Target, a RelE/ParE family toxin of a type II toxin-antitoxin system from Luteolibacter: MGRGDADAGPMMQMLLHEGAIRDIRDIVEQLSEDSAKAVEQFYHQLDAAAEFVVRHPEVGHPSGRFRRWNFKKFPYHLLYEVFSGSGELWIMVVRHDRRRPSYGMKRRPPDPWLL

Starting nanobody, numbered sequentially along its chain: EVQLVESGGGLVQPGGSLRLSCVGSGRNYVIKSTGWYRQAPGQEPEFLARIYGSGETDYADSVKGRFTISRDLAKSTVYLQMDYLKPEDTAVYYCNADILFQTPDAWGQGTQVTVSS

In silico complex, binder last:
């Protein structure tokens, strides 16, 4: 809780699609080979981006069925989907800005009955 | 919720060595860093060592040169190698994981280490 707990707004639940988990692991593994600083920057930017879209789910730009939000000064973005009725926001894809646009676009959240 | 399980604790003579393991159920979560702490009865928990996603490590001054944290990414396991053990190292040892988007950190149940003749 870096921001002070008194400022927490209504809580939208953030969830990670298993594909996004794999994306993050792969990116960190690749960045670890290049630079420890890059890994830390990636985590910082991912955390900031996710926090922002959870607090402001409408800010993402439409991208297929998902919304896209770019990291600040780092060449990655996340794609997410909002389910306002259940108060859930799913991070569906994390990818490099130059990755093919179709990457991850077929992902779906788990069936609610299986949750 | 991630579950962490420590193992490798036990009884060892002064000057001996022990290797602790921490295994996490990390397939559905991203662990950003894993650390080791210890707590003796009636004392505050003490930070020992941490390994980050980059592979960088951090150590408390009290254990530098004697303890080494490492990881095996293929086994999703973090280790604490403890050498030149002293009676004052007797404590319950806990692993801790800093998990992306989750608070509080995840903790294992602990493993007892006893250094005695």
């Amino acid at each position: 809780m870096g921001r002070g707990d008194a400022d927490a707004g209504p809580m939208m639940q953030m969830l990670l699609h298993e594909g996004a988990i794999r994306d993050i692991r792969d990116i960190v593994e690749q960045l670890s080979e290049d630079s420890a600083k890059a890994v830390e920057q990636f985590y910082h930017q991912l955390d900031a981006a996710a926090e922002f879209v959870v607090r402001h789910p409408e800010v993402g730009h439409p991208s297929g069925r998902f919304r896209r939000w770019n990291f600040k000064k780092f060449p990655y973005h996340l794609l997410y989907e909002v389910f306002s009725g259940s108060g859930e926001l799913w991070i569906m894809v994390v990818r490099h800005d130059r990755r093919r646009p179709s990457y991850g676009m077929k992902r779906r959240p788990p069936d609610p009955w299986l949750l | 919720e991630v579950q962490l399980v420590e193992s490798g604790g036990g009884l060892v003579q002064p000057g001996g060595s022990l290797r602790l393991s921490c295994v996490g159920s990390g397939r559905n979560y991203v662990i950003k860093s894993t650390g080791w702490y210890r707590q003796a009865p009636g004392q505050e928990p003490e930070f020992l060592a941490r390994i980050y996603g980059s592979g960088e490590t951090d150590y408390a001054d009290s254990v530098k040169g004697r303890f080494t944290i490492s990881r095996d990414l293929a086994k999703s396991t973090v280790y604490l190698q403890m050498d030149y053990l002293k009676p004052e190292d007797t404590a319950v040892y806990y692993c801790n994981a800093d998990i992306l988007f989750q608070t509080p950190d995840a903790w294992g149940q602990g493993t007892q280490v006893t250094v005695s003749s």

All structures and outcomes here are a model's predictions, not laboratory measurements.

## Variant 1

Q: The nanobody takes four mutations: tyrosine 29 to leucine (CDR1), tyrosine 52 to arginine (CDR2), and threonine 103 to serine and proline 104 to asparagine (CDR3). The first three residues only graze the target's Ile21, Glu40 and Met1, respectively, and Pro104 has no steady contact. What happens?

A: The variant ranks better, and all four carry forward. Of the new residues, only Leu29 brushes the target. However, the nanobody's Arg27 and Asn28 now pack against target Leu15, and Asn28 hydrogen-bonds to the backbone of target Met14. This grip on the strand may explain the gain, though no single mutation can be credited.

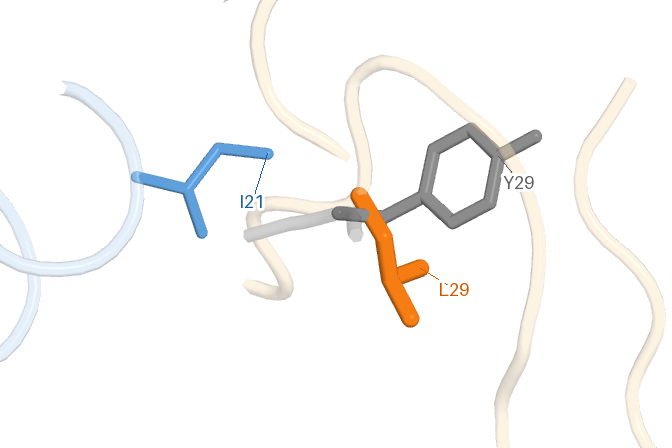
Tyrosine 29 to leucine beside target Ile21, with the old side chain gray, the new one orange and the target blue. Throughout, dashed lines are the polar contacts of just the one model drawn; the text counts only contacts that most of the models share.

## Variant 2

Q: Leucine 29 to glutamate and valine 30 to alanine alter residues near the target's Ile21. Leucine 100 to phenylalanine and phenylalanine 101 to leucine swap residues that rest, respectively, on target Tyr43 and Leu46, and on target Met14, Leu16, Leu46, Asp47 and Ala50. How does this fare?

A: Predicted binding is far weaker, with no reliable placement on the target. Reshaping so many hydrophobic residues together probably spoils the fit.

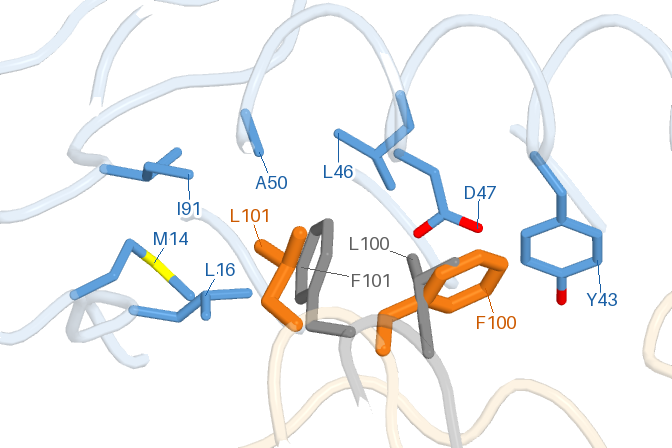
Leucine 100 to phenylalanine and phenylalanine 101 to leucine near target Met14, Leu16, Tyr43 and Leu46.

## Variant 3

Q: Asn28 hydrogen-bonds to the backbone of target Met14 and Leu16, Ser54 rests on target Ala36 and Val39, and Leu100 and Phe101 meet target Leu46. What follows from asparagine 28 to glycine, serine 54 to isoleucine, leucine 100 to alanine and phenylalanine 101 to tryptophan?

A: The variant ranks far worse, and its position is uncertain. Losing the amide and disturbing the CDR3 packing could both contribute.

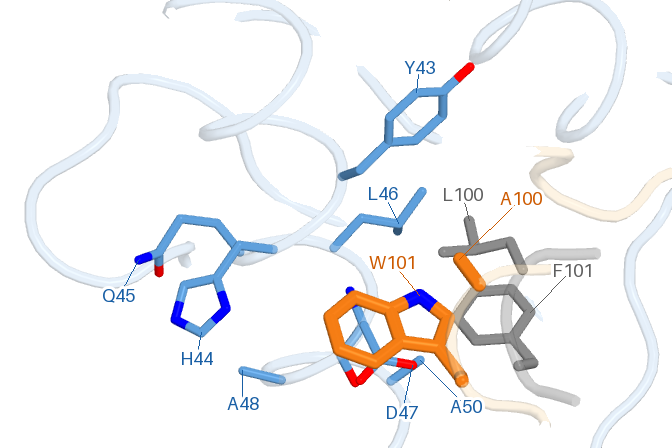
Leucine 100 to alanine and phenylalanine 101 to tryptophan, laid onto the earlier pose near target Tyr43, Leu46 and Asp47.

## Variant 4

Q: Ser54 lies against the target's Ala36 and Val39. What does serine 54 to threonine do?

A: Predicted affinity is about the same, and the serine stays. Thr54 packs against target Ser32 and Val39, while the nanobody's Glu56 and Leu73 leave target Ala36 and Glu29. These contacts seem to matter little.

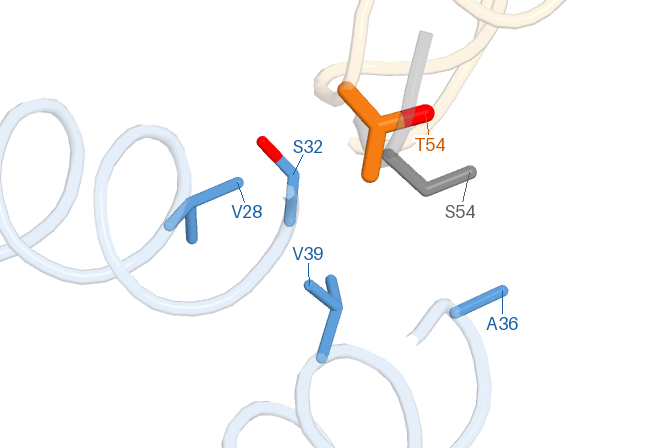
Serine 54 to threonine among target Val28, Ser32, Ala36 and Val39.

## Variant 5

Q: Besides its hydrogen bonds, Asn28 packs against target Leu15 and Leu16. What is the effect of asparagine 28 to valine?

A: The predicted effect is strongly negative, and no convincing complex forms. Valine's side chain cannot hydrogen-bond, and hydrophobic packing apparently cannot compensate.

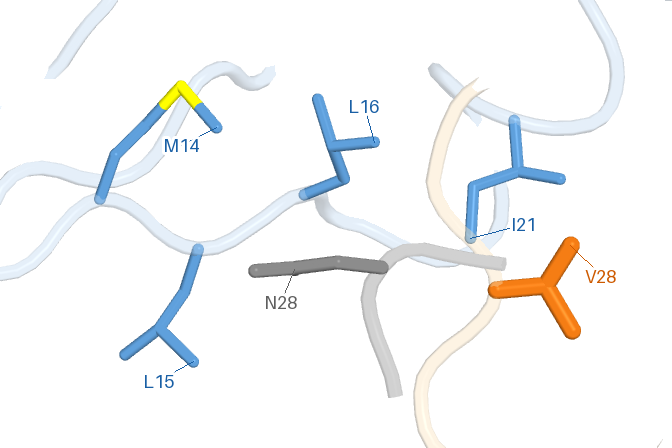
Asparagine 28 to valine, laid onto the earlier pose near target Met14, Leu15 and Leu16.

## Variant 6

Q: Asparagine 28 to aspartate keeps the shape of the residue bonded to the target's strand but adds a charge. How does it rank?

A: It ranks worse. Asp28 only skims target Leu16 and Ile21, and the nanobody's Arg27 leaves target Leu15. An amide both donates and accepts hydrogen bonds, whereas a carboxylate only accepts, which may explain the lost backbone pairing.

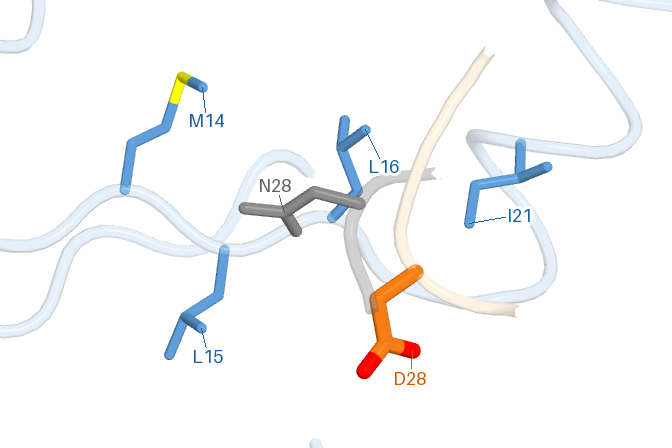
Asparagine 28 to aspartate beside target Met14, Leu15, Leu16 and Ile21.

## Variant 7

Q: Asp58, in CDR2, makes no lasting contact with the target. What comes of aspartate 58 to asparagine?

A: Predicted binding is stronger, making this the best design so far. Asn58 also stays clear of the target, and the nanobody's Leu73 leaves target Glu29. The contacts do not explain the gain.

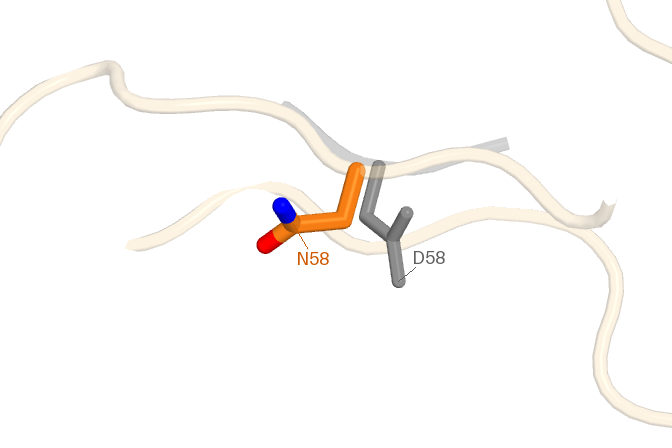
Aspartate 58 to asparagine, with no target residue close enough to show.

## Variant 8

Q: In CDR3, Asp98 likewise has no steady partner on the target. What about aspartate 98 to glutamate?

A: Predicted affinity is lower, so Asp98 stays. Glu98 gains no contact, and the nanobody's Leu100 loses target Tyr43. The longer side chain may unsettle the loop.

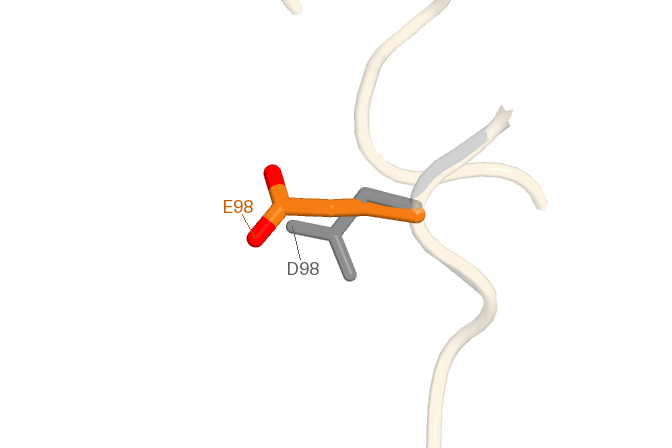
Aspartate 98 to glutamate, with no target residue in range.

## Variant 9

Q: Arg52 lightly touches the target's Glu40 in the best design so far. How does arginine 52 to isoleucine compare?

A: It ranks worse. Ile52 has no stable contact, and the nanobody's Leu100 again leaves target Tyr43. Arginine's positive charge may help near the glutamate, even without a firm salt bridge.

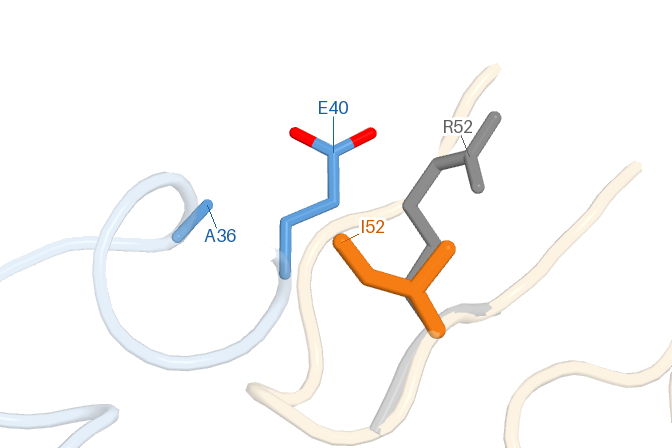
Arginine 52 to isoleucine near target Ala36 and Glu40.

## Variant 10

Q: Arginine 27 to glycine, leucine 29 to glutamine, glycine 53 to valine and serine 54 to aspartate come together. On the target, Arg27 packs against Leu15, Leu29 grazes Ile21, Gly53 grazes Val28 and Tyr43, and Ser54 meets Ala36 and Val39. What results?

A: Predicted binding is much weaker, and the model cannot settle on a complex. Lost packing in CDR1 or added bulk and charge in CDR2 could be responsible.

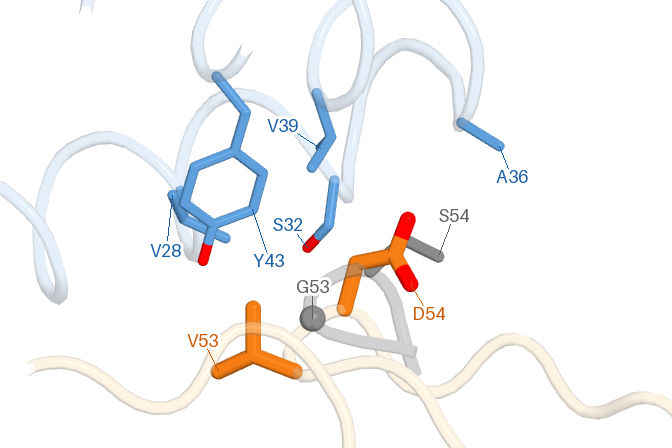
Glycine 53 to valine and serine 54 to aspartate near target Val28, Ala36, Val39 and Tyr43.

## Variant 11

Q: Asn104 holds no steady contact with the target. What does asparagine 104 to serine bring?

A: The predicted effect is roughly neutral, and Asn104 is kept. Ser104 is equally unengaged, so either small polar residue seems acceptable.

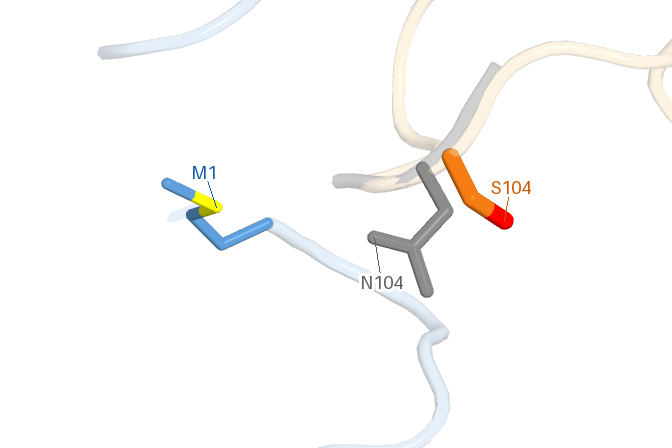
Asparagine 104 to serine near target Met1.

## Variant 12

Q: Glycine 53 to alanine alters a residue skimming target Val28 and Tyr43. Asparagine 58 to aspartate, serine 103 to threonine and asparagine 104 to proline restore starting residues at positions without steady contacts. How does the combination rank?

A: It ranks far worse. The nanobody's Ala53 and Val30 pack against target Tyr43, and its Lys32 forms a salt bridge with target Asp47. But Arg27 and Asn28 lose their hold on target Met14 and Leu15. That loss may outweigh the additions, and undoing variant 7 probably costs something too.

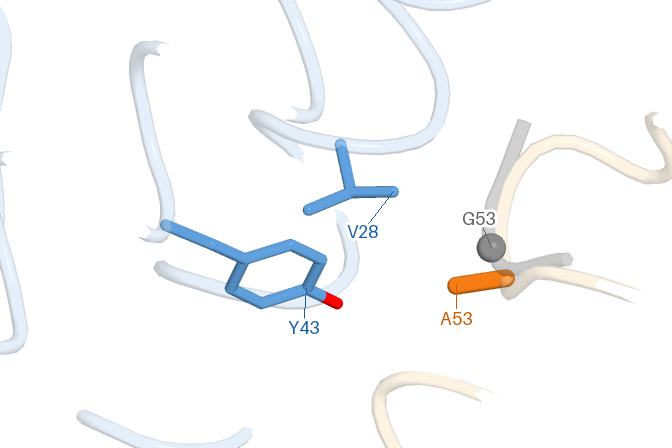
Glycine 53 to alanine beside target Val28 and Tyr43.

## Variant 13

Q: Asparagine 28 to serine puts a shorter polar side chain against the target's Met14, Leu15 and Leu16. What happens?

A: Predicted affinity is far lower. Ser28 keeps the hydrogen bond and packing with target Leu16 but loses Met14 and Leu15, and the nanobody's Leu100 leaves target Tyr43. Serine appears too short to bridge the strand's backbone sites.

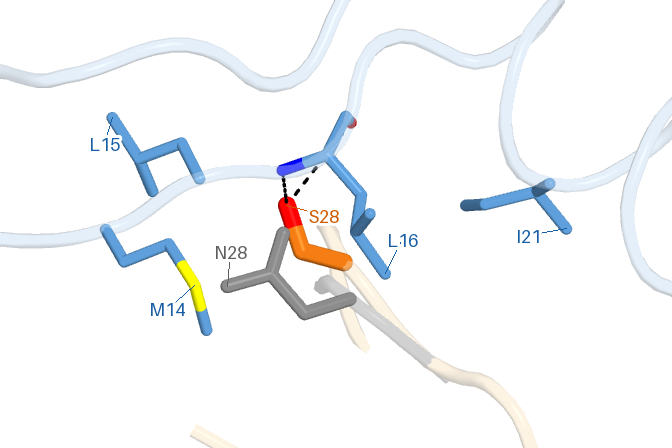
Asparagine 28 to serine beside target Met14, Leu15 and Leu16.

## Variant 14

Q: Ile31, in CDR1, just brushes the target's Tyr43. What is the effect of isoleucine 31 to proline?

A: The predicted effect is positive, and this becomes the best design so far. Pro31 still only brushes that tyrosine, while the nanobody's Val30 stops packing against target Ile24, and its Ser54 against target Ala36 and Val39. The contacts do not account for the gain, but proline may stiffen the loop in a useful shape.

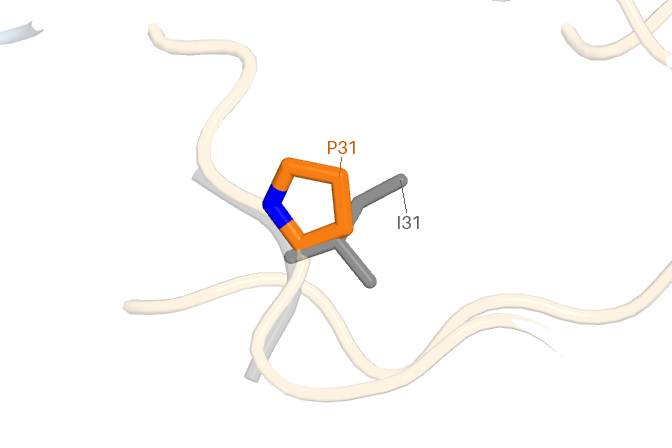
Isoleucine 31 to proline, with no target residue near enough to draw.

## Variant 15

Q: Asn28 still hydrogen-bonds to target Met14 and Leu16. How does asparagine 28 to tryptophan fare?

A: Predicted binding is far weaker. The nanobody shifts, leaving Trp28 grazing target Ile21. New contacts form with target Leu16, Arg25 and Tyr43, but the nanobody's Arg27 and Val30 lose target Leu15 and Ile21. The bulky ring probably cannot reproduce the amide's backbone pairing.

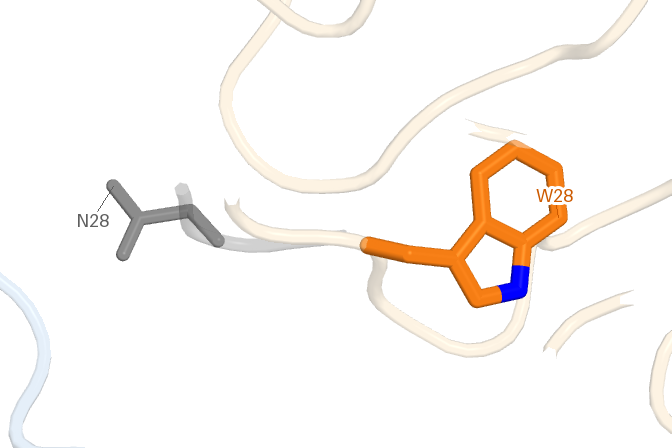
Asparagine 28 to tryptophan, with the old binder laid onto the new pose and no target residue in range.

## Variant 16

Q: Leu29 makes only light contact with the target's Ile21. What does leucine 29 to proline do?

A: The variant ranks far worse. Yet Pro29 packs against target Ile21, and its backbone hydrogen-bonds to target Arg25. The nanobody's Lys32 gains a salt bridge with target Asp47 and Ser54 regains its packing, while Leu100 loses target Tyr43. That loss, or strain beside Asn28, may outweigh the extra contacts.

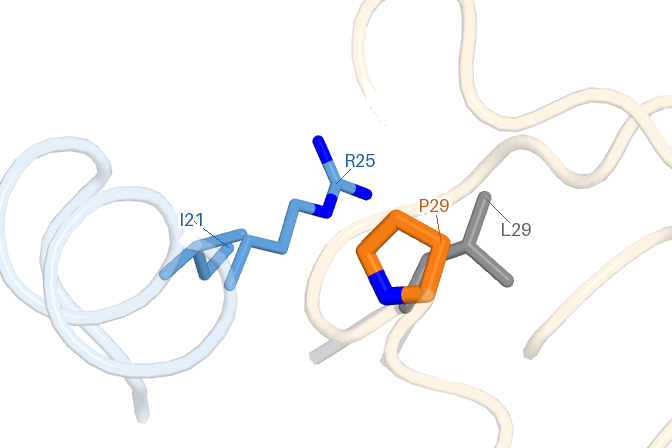
Leucine 29 to proline beside target Ile21 and Arg25.

## Variant 17

Q: Asparagine 28 to methionine replaces the amide bonded to the target's strand with a flexible, nonpolar chain. What follows?

A: Predicted affinity is much lower. The nanobody moves, and Met28 merely grazes target Arg25. Despite new contacts with target Ile21, Ile24 and Tyr43, the nanobody's Arg27 and Val30 lose their packing partners. Once more, the backbone hydrogen bonds seem to set the pose.

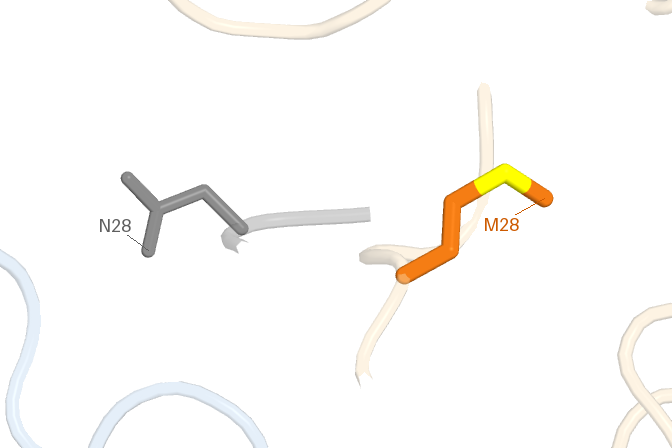
Asparagine 28 to methionine, with the old binder laid onto the new pose and no target residue in range.

## Variant 18

Q: Leu29, Pro31 and Ser54 only skim the target, while Leu100 packs against target Tyr43 and Leu46. What comes of leucine 29 to phenylalanine, proline 31 to lysine, serine 54 to arginine and leucine 100 to tyrosine?

A: The predicted effect is strongly negative, with no dependable pose. Every replacement is larger, so crowding is plausible, and the favorable Pro31 is gone.

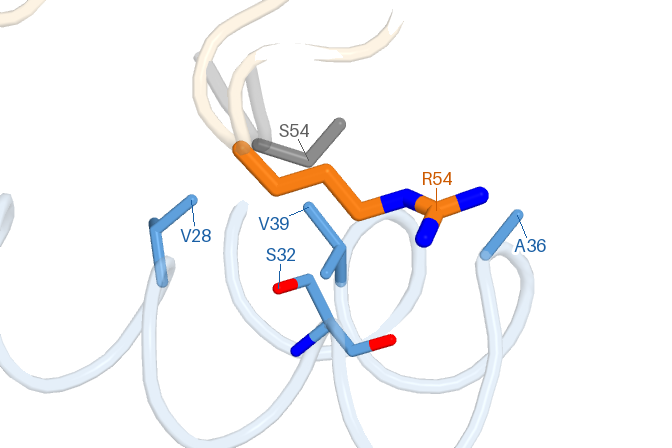
Serine 54 to arginine, laid onto the earlier pose near target Val28, Ser32, Ala36 and Val39.

## What this target wants

Variant 14 is the best design overall. It carries Leu29, Pro31, Arg52, Asn58, Ser103 and Asn104, ranks far better than the start, and has a confidently predicted interface.

Final nanobody: EVQLVESGGGLVQPGGSLRLSCVGSGRNLVPKSTGWYRQAPGQEPEFLARIRGSGETNYADSVKGRFTISRDLAKSTVYLQMDYLKPEDTAVYYCNADILFQSNDAWGQGTQVTVSS

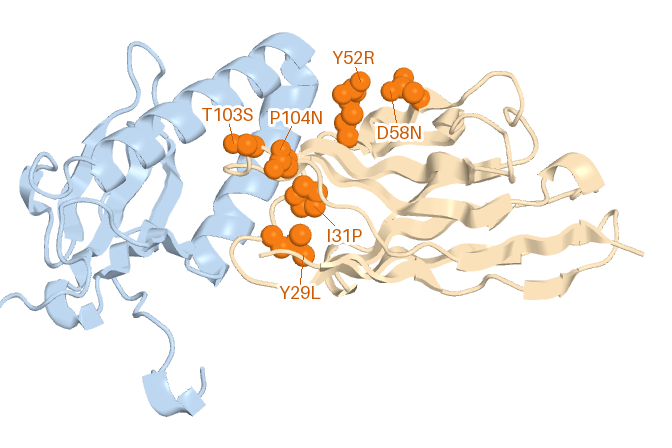
The final complex, with the target pale blue, the nanobody pale orange and side chains that differ from the start as orange spheres.

The predictions favor asparagine at nanobody position 28, hydrogen-bonded to the backbone of target Met14 and Leu16, with Arg27 alongside on target Leu15. Every substitute tried at 28 ranks worse.

They also favor keeping the nonpolar packing, although these positions were never changed alone. The nanobody's aromatic Phe101 lies between the target's strand and helix, its aliphatic Leu100 on target Tyr43 and Leu46, and its Val30 on target Ile21. Lys32, never mutated, also rests on target Tyr43.

Around this core, the predictions prefer the nanobody's Pro31, Arg52, Asn58 and Asp98, and tolerate threonine at 54 and serine at 104. They argue against proline at 29, against changing several packing residues at once, and against gaining contacts at the expense of the target's strand or the packing of Leu100 on target Tyr43.